# Nanobody edits against a HerA barrel domain protein

The target is the Helicase HerA barrel domain-containing protein from Chloroflexota.

Target sequence: MEPIFIGRVTRCSTRGFVGALRAPEPELPIFGGFCKAKAQQGKSHVIGAIYNISIEDDEFTRQMAATERPIEEELVDQQFLRQIPVEYGVLSIGYRANDQFIYALPPQPPLALAPIQVMTSEEIIDFTRQLNFIPLILSADNLPADDLLAACLKNAASIRKGPEQTSFLLEAGRYCARLLSDDLNRLENVLRNLQPEGMRRA

Starting nanobody, numbered sequentially along the chain: QVQLQESGGGLVQAGGSLRLSCTTSGFGVSEGHLSWFRQAPGEEREFVGRIDGDDGETRYADSVKGRFTISRDNAKNTFYLQMNSLKTEDTAVYYCAAFHFQRHAIYWGQGTQVTVSS

A model of the two together, with the target as the first chain:
Amino acid sequence: MEPIFIGRVTRCSTRGFVGALRAPEPELPIFGGFCKAKAQQGKSHVIGAIYNISIEDDEFTRQMAATERPIEEELVDQQFLRQIPVEYGVLSIGYRANDQFIYALPPQPPLALAPIQVMTSEEIIDFTRQLNFIPLILSADNLPADDLLAACLKNAASIRKGPEQTSFLLEAGRYCARLLSDDLNRLENVLRNLQPEGMRRA
Amino acid sequence: QVQLQESGGGLVQAGGSLRLSCTTSGFGVSEGHLSWFRQAPGEEREFVGRIDGDDGETRYADSVKGRFTISRDNAKNTFYLQMNSLKTEDTAVYYCAAFHFQRHAIYWGQGTQVTVSS
């Protein structure tokens, strides 16, 4: 399987990094998607959750959007030719070193211009076999942590099949309930969109 | 339907003990977590403690550690809050709440008053 890249690191820290690419692209970052970037001279990969996707506009785009009666074919041509910048934040939720996942902030961030890869379904399943990345998301400041966590869990669940999907969502909900036992409003916010296959409210 | 019913509240002197019960129906004790919360007049509801219905593991707020104990009786579908060494600041309405593992739903009891007099 060929690696799927969604841009390169522009700013970096151990807590997270910013990726950038130019649209249109075959693959775009998605909110709650899992990605990785090499660090420590290739000895590790920082694993992250994608948030805060921004699509920049420019003066030309604003002028075209304000055109009273644009020709639709011309609009499509301009969108394709201009390659609009897309930026996104990535929260560090763990790292891989020596063929092991460590659920802590990485010792070093990826360097600027490091390629950012989408994690494969197999990699996501392996990483989310343990739920210890959840506290790193819930403790994050200045981002919609509850929404991000729900999106990540939904993403990780969606690539599982049948009973494994149901089991994953039940374990994730149980894990969140242990962490948020003193804040049931927050627990409800996280769980709102987590409904395993076959689970229904009575 | 799932229902939670607290009982055992009342008036007790400081330094005394009281045991609250939360009886569940439509909700097996191994099917979720049970939490105790309390709310004093003019204050926000605060966490007291939790017991996991499947393995019995407990966790407590710092303000009650060493004085309060949560336990369960699977045969009676009942969870307990044993309150020892009570202080006037423990005066509150106590609520049980449950998180159901499979439904991902939270249920609340109606509350029981505990009053600790000096």
């Amino acid at each position: 399987m060929e690696p799927i890249f969604i841009g390169r690191v522009t700013r970096c820290s151990t807590r997270g990094f910013v990726g950038a690419l130019r649209a249109p692209e075959p693959e775009l970052p998605i909110f709650g998607g899992f990605c990785k970037a090499k660090a420590q001279q290739g000895k590790s990969h920082v694993i992250g959750a994608i948030y805060n996707i921004s699509i920049e506009d420019d003066e030309f785009t604003r002028q075209m959007a304000a055109t009273e009666r644009p020709i639709e074919e011309e609009l499509v041509d301009q969108q394709f030719l201009r390659q609009i910048p897309v930026e996104y934040g990535v929260l560090s939720i763990g790292y891989r070193a020596n063929d092991q996942f460590i659920y802590a902030l990485p010792p070093q961030p990826p360097l600027a211009l490091a390629p950012i890869q989408v994690m494969t379904s197999e990699e996501i399943i392996d990483f989310t076999r343990q739920l210890n990345f959840i506290p790193l998301i819930l403790s994050a400041d200045n981002l919609p942590a509850d929404d991000l966590l729900a999106a990540c869990l939904k993403n990780a669940a969606s690539i599982r099949k049948g009973p494994e999907q149901t089991s994953f969502l039940l374990e994730a909900g149980r894990y969140c309930a242990r962490l948020l036992s003193d804040d049931l409003n927050r627990l409800e916010n996280v769980l709102r969109n987590l409904q395993p296959e076959g689970m229904r409210r009575a | 339907q799932v229902q939670l019913q607290e009982s055992g509240g009342g008036l007790v002197q400081a330094g005394g003990s009281l045991r609250l019960s939360c009886t569940t129906s439509g909700f097996g004790v191994s099917e979720g977590h049970l939490s105790w919360f309390r709310q004093a007049p003019g204050e926000e509801r605060e966490f007291v403690g939790r017991i996991d219905g499947d393995d019995g593991e407990t966790r407590y707020a710092d303000s009650v550690k060493g004085r309060f104990t949560i336990s369960r009786d699977n045969a009676k579908n009942t969870f307990y809050l044993q309150m020892n060494s009570l202080k006037t600041e423990d005066t509150a309405v106590y609520y049980c709440a449950a998180f159901h593992f499979q439904r991902h739903a939270i249920y609340w009891g109606q509350g029981t008053q505990v009053t600790v007099s000096s």

All structures and effects on binding described here come from computation, not measurement.

## Trial 1: Q102M

Q102, in the binder's CDR3 loop, only grazes target residues L170 and M199. How does a hydrophobic methionine compare with the glutamine of the starting design, the first reference?

Result: The variant ranks lower, and Q102 stays. Methionine might seem suited to these nonpolar neighbours, but the complex cannot be modelled reliably, so there are no contacts to explain the loss.

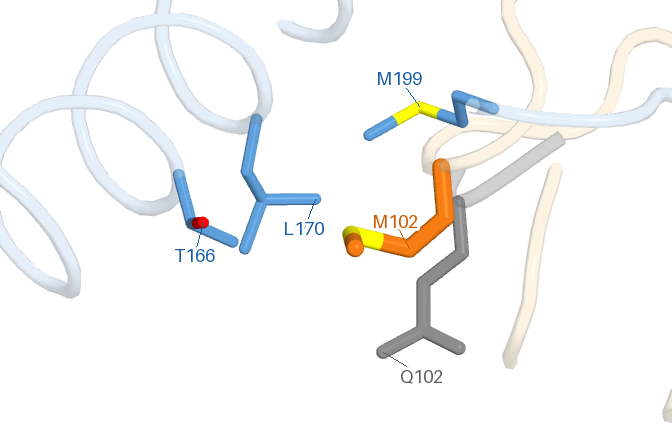
Q102M, with the old side chain in gray, the new one in orange, and target residues T166, L170 and M199 in blue. Only one of the repeated predictions is pictured each time, with dashes for its possible hydrogen bonds; the description keeps to bonds found in a majority of the models.

## Trial 2: I106W

I106 in CDR3 rests against L184, L187 and E188 on a target helix. What happens when the much larger tryptophan takes its place?

Result: The edit is predicted to weaken binding and is dropped. No dependable arrangement of the complex emerges. The rigid indole ring may be too bulky to fit against the helix, though this is only an inference.

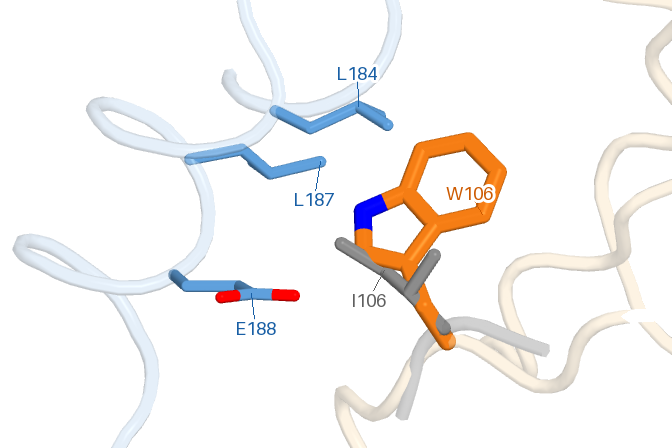
I106W beside target residues L184, L187 and E188.

## Trial 3: D55Q

D55 in CDR2 forms a salt bridge with target R178. What is the effect of glutamine, which is polar but uncharged?

Result: The ranking is about the same, so the reference stands. Q55 makes only glancing contact with R178. The lost bridge may be dispensable because binder residues D52 and E57 also pair with that arginine.

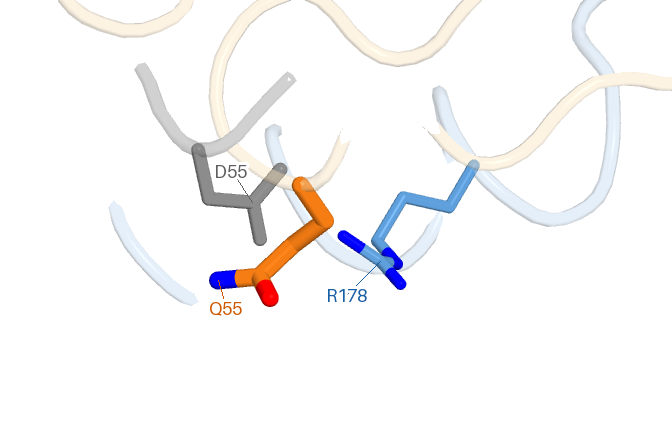
D55Q beside target residue R178.

## Trial 4: F99Y

F99 in CDR3 lies against a nonpolar, helical patch of the target formed by G173, A177, L187 and L191. Tyrosine adds a hydroxyl to the ring. How does the design respond?

Result: This is a predicted gain, and F99Y enters the reference. Y99 touches the same target residues. Nearby, binder H33 gains contact with target R174 and binder F101 with target L170, while binder H104 leaves target L170 and M199. The benefit may come from this rearrangement, since no hydrogen bond to the target appears for the hydroxyl.

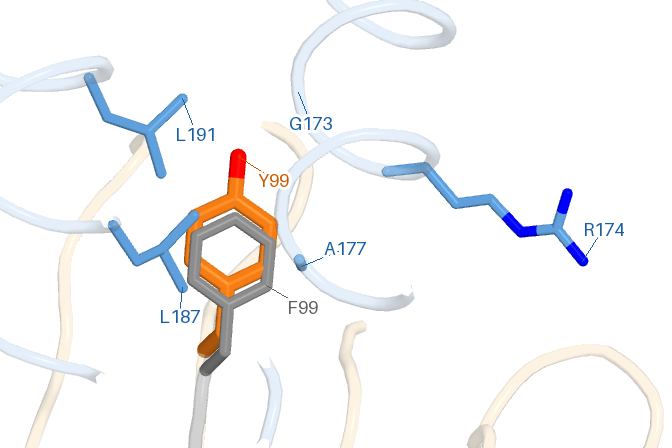
F99Y among target residues G173, R174, A177, L187 and L191.

## Trial 5: D52Y

D52 in CDR2 pairs its negative charge with target R178. What follows from exchanging this short acid for an aromatic tyrosine?

Result: The modelled interaction gets much weaker, and D52 is kept. The variant's placement on the target is too uncertain to interpret. The edit removes a charge and adds a large ring, so crowding is a possible cause, but this trial cannot separate the two effects.

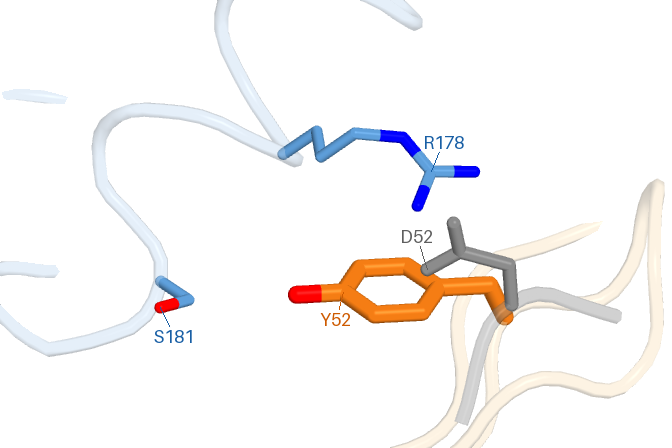
D52Y near target residues R178 and S181.

## Trial 6: H33L

H33 in CDR1 touches R174, A177 and R178 along a target helix. How does leucine fare in place of its polar ring?

Result: The design ranks far higher and becomes the reference, now F99Y+H33L. L33 keeps contact with A177 and R178 but leaves R174, which gains a salt bridge to binder D52. Binder E57 also settles against target R178, and binder Q102 against target L170. Leucine probably suits the methyl group of A177 and the hydrocarbon stem of R178, and it may leave R174 freer to pair with CDR2.

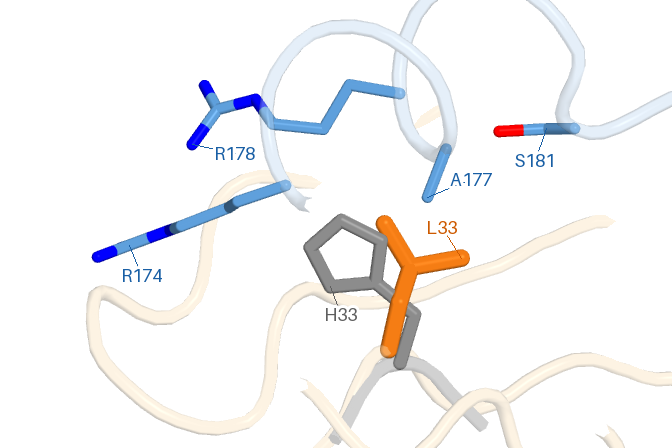
H33L with target residues R174, A177, R178 and S181.

## Trial 7: A105Y

A105 in CDR3 has no consistent contact with the target. What does the longer reach of tyrosine do here?

Result: Predicted binding is essentially unchanged, and the edit is not kept. Y105 reaches target Q195 and R201. Elsewhere, binder R59 pairs with target D182, binder R103 meets target M199, and the backbone of binder H104 hydrogen-bonds to Q195. Extra contacts alone do not ensure a higher rank.

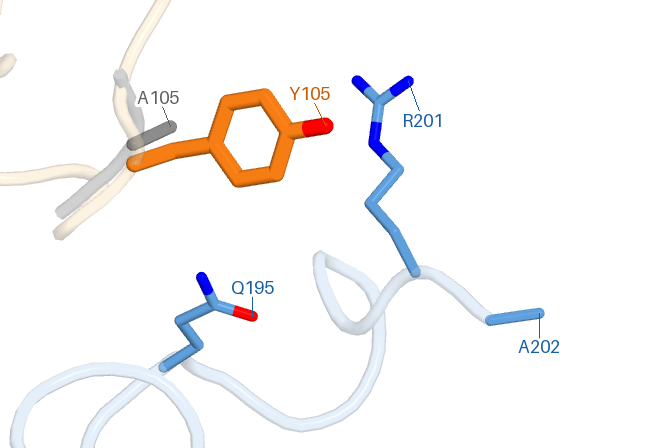
A105Y near target residues Q195, R201 and A202.

## Trial 8: R50E

R50 in CDR2 lies against target R178 and S181, hydrogen-bonding to S181 and to the backbone of R178. Its positive charge is also close to that of R178. What does reversing the charge do?

Result: A large predicted loss follows, so R50 stays. E50 retains only a hydrogen bond to S181, and binder E57 no longer lies snugly against R178. New contacts from binder R59 and H104 do not compensate. Arginine's reach and its bond to the target backbone probably outweigh the repulsion, and a charged glutamate cannot donate such a bond.

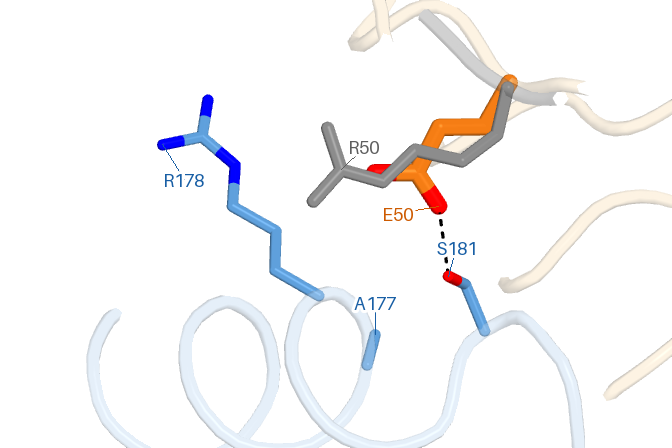
R50E beside target residues A177, R178 and S181.

## Trial 9: D52N

In the current reference, binder D52 forms salt bridges with target R174 and R178. How does asparagine, similar in shape but neutral, compare?

Result: It ranks far lower and is discarded. N52 merely brushes R178. Binder L33 and R50 also lose their close fit against R178, and R50 loses its bond to that residue's backbone, although binder R59 gains links to target S181 and D182. A plausible reading is that the polar amide gives up the salt bridges without supplying nonpolar contact in exchange.

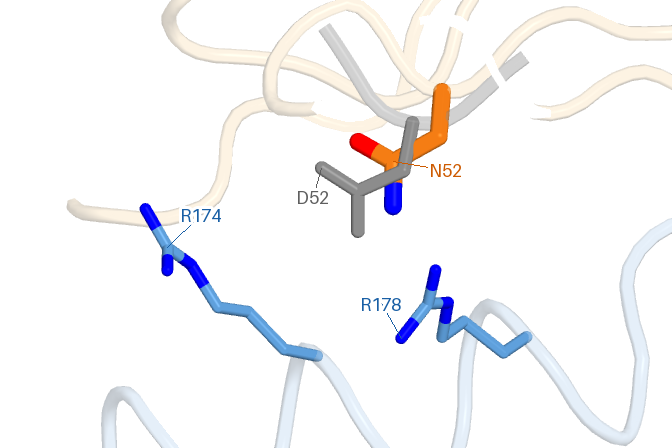
D52N with target residues R174 and R178.

## Trial 10: H104M

H104 in CDR3 now touches only target L169. What happens with a flexible, nonpolar methionine at this position?

Result: The edit is predicted to strengthen binding, and the reference becomes F99Y+H33L+H104M. M104 contacts target L169, L170, Q195 and M199. Binder R59 gains a salt bridge with target D182, while binder Q102 eases away from L170. Methionine probably adapts to this largely hydrophobic surface better than a rigid, polar imidazole does.

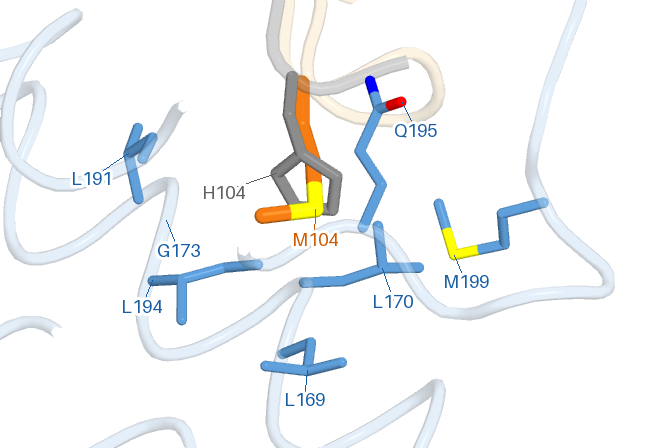
H104M among target residues L169, L170, G173, L191, L194, Q195 and M199.

## Trial 11: Q102I

Binder Q102 again makes only faint contact with target L170 and M199. What does a branched, hydrophobic isoleucine change?

Result: The rank hardly moves, and Q102 remains. I102 sits against M199, but this added nonpolar contact appears to contribute little.

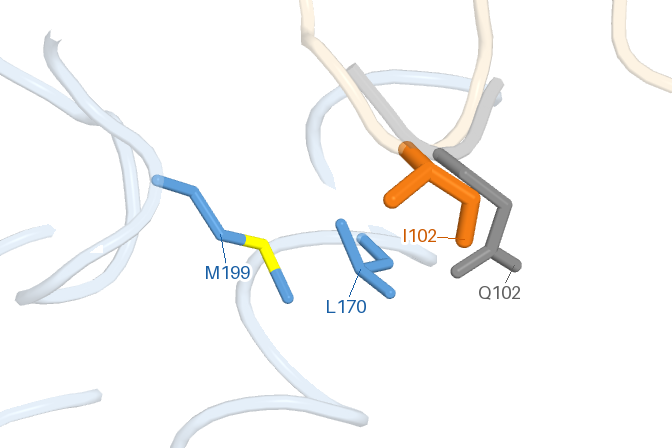
Q102I near target residues L170 and M199.

## Trial 12: I106L

Binder I106 contacts target L184, L187 and E188. Leucine has the same size but branches one carbon farther from the backbone. How does it compare?

Result: The two rank about equally, so the reference keeps I106. L106 touches the same target residues, although binder Y99 loses contact with L187. The exact branching seems unimportant here.

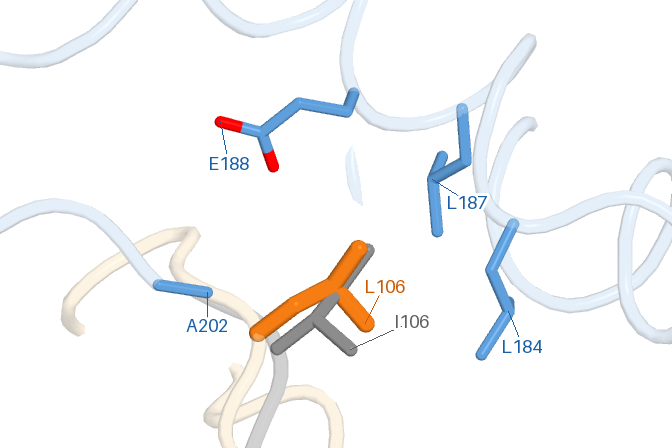
I106L with target residues L184, L187, E188 and A202.

## Trial 13: F101W

F101 in CDR3 leans on target R174. What is the effect of enlarging its aromatic surface to that of tryptophan?

Result: There is no clear predicted gain or loss, and F101 stays. W101 touches R178 as well as R174 on the target, and binder D54 gains a salt bridge with R178. However, binder L33 shifts from R178 to target S181, and binder R50 loses its bond to the R178 backbone. These changes may roughly cancel.

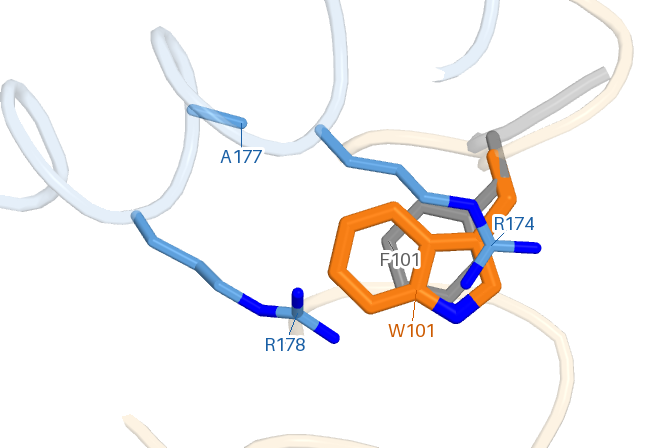
F101W beside target residues R174, A177 and R178.

## Trial 14: I106K

The target neighbours of binder I106 are the nonpolar L184 and L187 and the acidic E188. How does a positively charged lysine fare among them?

Result: The modelled interaction is about as strong as before, and the reference is unchanged. K106 forms no salt bridge with E188, gives up the isoleucine's contacts and only skims target D183. Those contacts therefore seem to matter little, which suggests that tryptophan's earlier loss reflects its bulk.

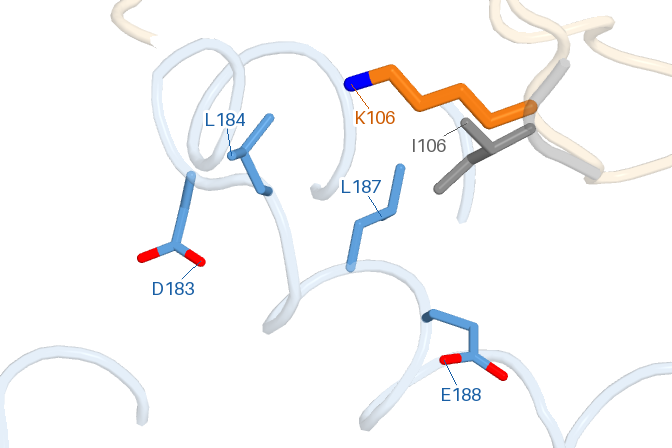
I106K near target residues D183, L184, L187 and E188.

## Trial 15: D52L

Binder D52 still forms salt bridges with target R174 and R178. What happens when it becomes a nonpolar leucine?

Result: The variant ranks about level with the reference and is not adopted. L52 lies against R178 with no salt bridge. Binder L33 moves from R178 to target S181, and R178 loses its backbone bond with binder R50 and its bridge with binder D55.

A negative charge at position 52 is thus not essential. Leucine may compensate through nonpolar contact, where asparagine is too polar and tyrosine too large. The comparison is tentative, because each edit is made on a different reference.

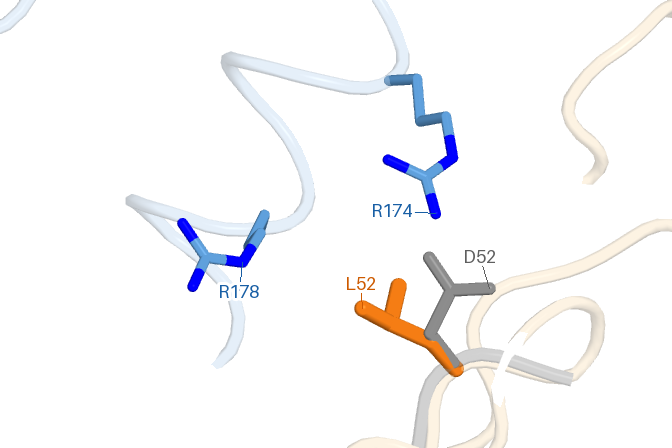
D52L beside target residues R174 and R178.

## Trial 16: R103L

R103 in CDR3 hydrogen-bonds to target Q195 through its own backbone. What does changing the side chain to leucine do?

Result: Little changes in predicted binding, and R103 is retained. L103 has only marginal contact with Q195. Neither the arginine side chain nor that hydrogen bond appears to be a major contributor.

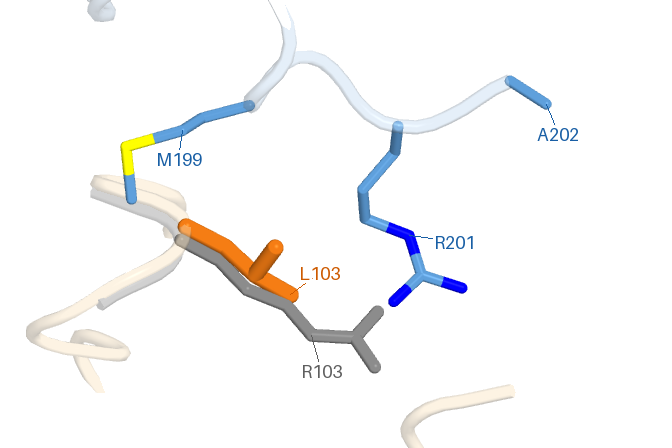
R103L near target residues M199, R201 and A202.

## Trial 17: F101V

The ring of binder F101 lies against target R174. How does the design fare with a small, aliphatic valine there?

Result: It holds roughly the same rank, leaving the reference as it is. V101 still touches R174, so an aromatic ring seems unnecessary. Binder D54 and D55 lose their salt bridges with R174, and binder E57 fits less closely against target R178, with no evident net cost.

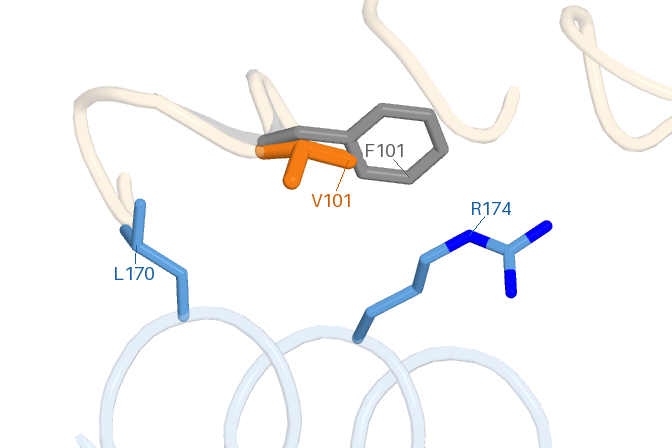
F101V with target residues L170 and R174.

## Trial 18: L33M

L33 in CDR1 sits against target A177 and R178. What is the effect of methionine, also nonpolar but longer and unbranched?

Result: The modelled interaction stays much the same, and L33 is kept. M33 covers the same target residues. The salt bridges from binder D55 to target R174 and from binder R59 to target D182 disappear, and binder E57 loosens against R178. Nonpolar character seems to matter more here than exact shape.

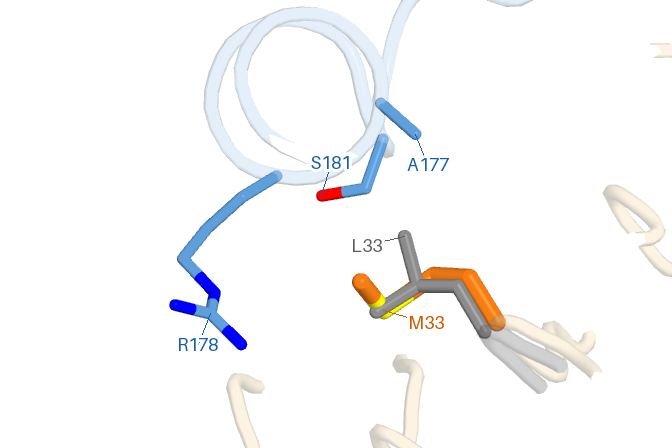
L33M beside target residues A177, R178 and S181.

## The best design and what the target favors

The best design is F99Y+H33L+H104M. It ranks far higher than the start, and its interface is predicted with confidence.

Final sequence: QVQLQESGGGLVQAGGSLRLSCTTSGFGVSEGLLSWFRQAPGEEREFVGRIDGDDGETRYADSVKGRFTISRDNAKNTFYLQMNSLKTEDTAVYYCAAYHFQRMAIYWGQGTQVTVSS

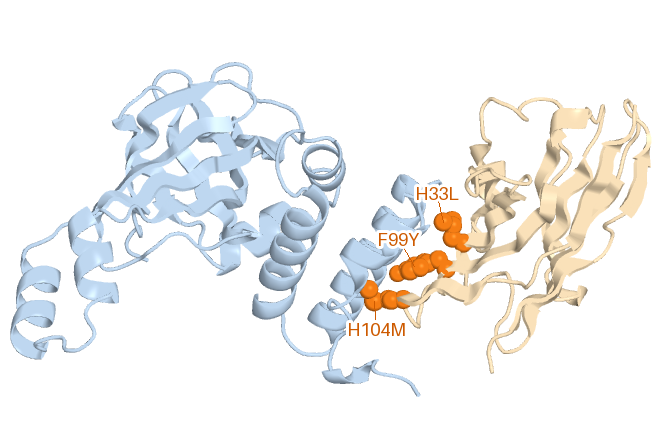
The final complex, with the target in pale blue, the binder in pale orange and the side chains changed by F99Y+H33L+H104M as orange spheres.

The predictions favor a binder that covers the nonpolar parts of the target's helices and surrounds its R174 and R178 with suitable partners. Binder position 33 gives the largest predicted gain and suits a medium-sized nonpolar side chain, leucine or methionine, against target A177 and R178. At position 99, tyrosine is preferred to phenylalanine over target G173, A177, L187 and L191. At position 104, methionine is preferred to histidine beside target L169, L170 and M199.

In CDR2, the predictions favor keeping R50, which hydrogen-bonds to target S181 and the R178 backbone despite the nearby like charge. Position 52 suits aspartate for salt bridges, with leucine doing about as well. Binder framework residues F37 and W108 touch target L184, and binder F47 touches target S181 and D182, but their importance is untested.

Binder positions 55, 101, 103 and 105 tolerate the edits tried without benefit, as do position 102 with isoleucine and position 106 with leucine or lysine. The predictions argue against Q102M and the bulky I106W, and most strongly against R50E, D52N and D52Y.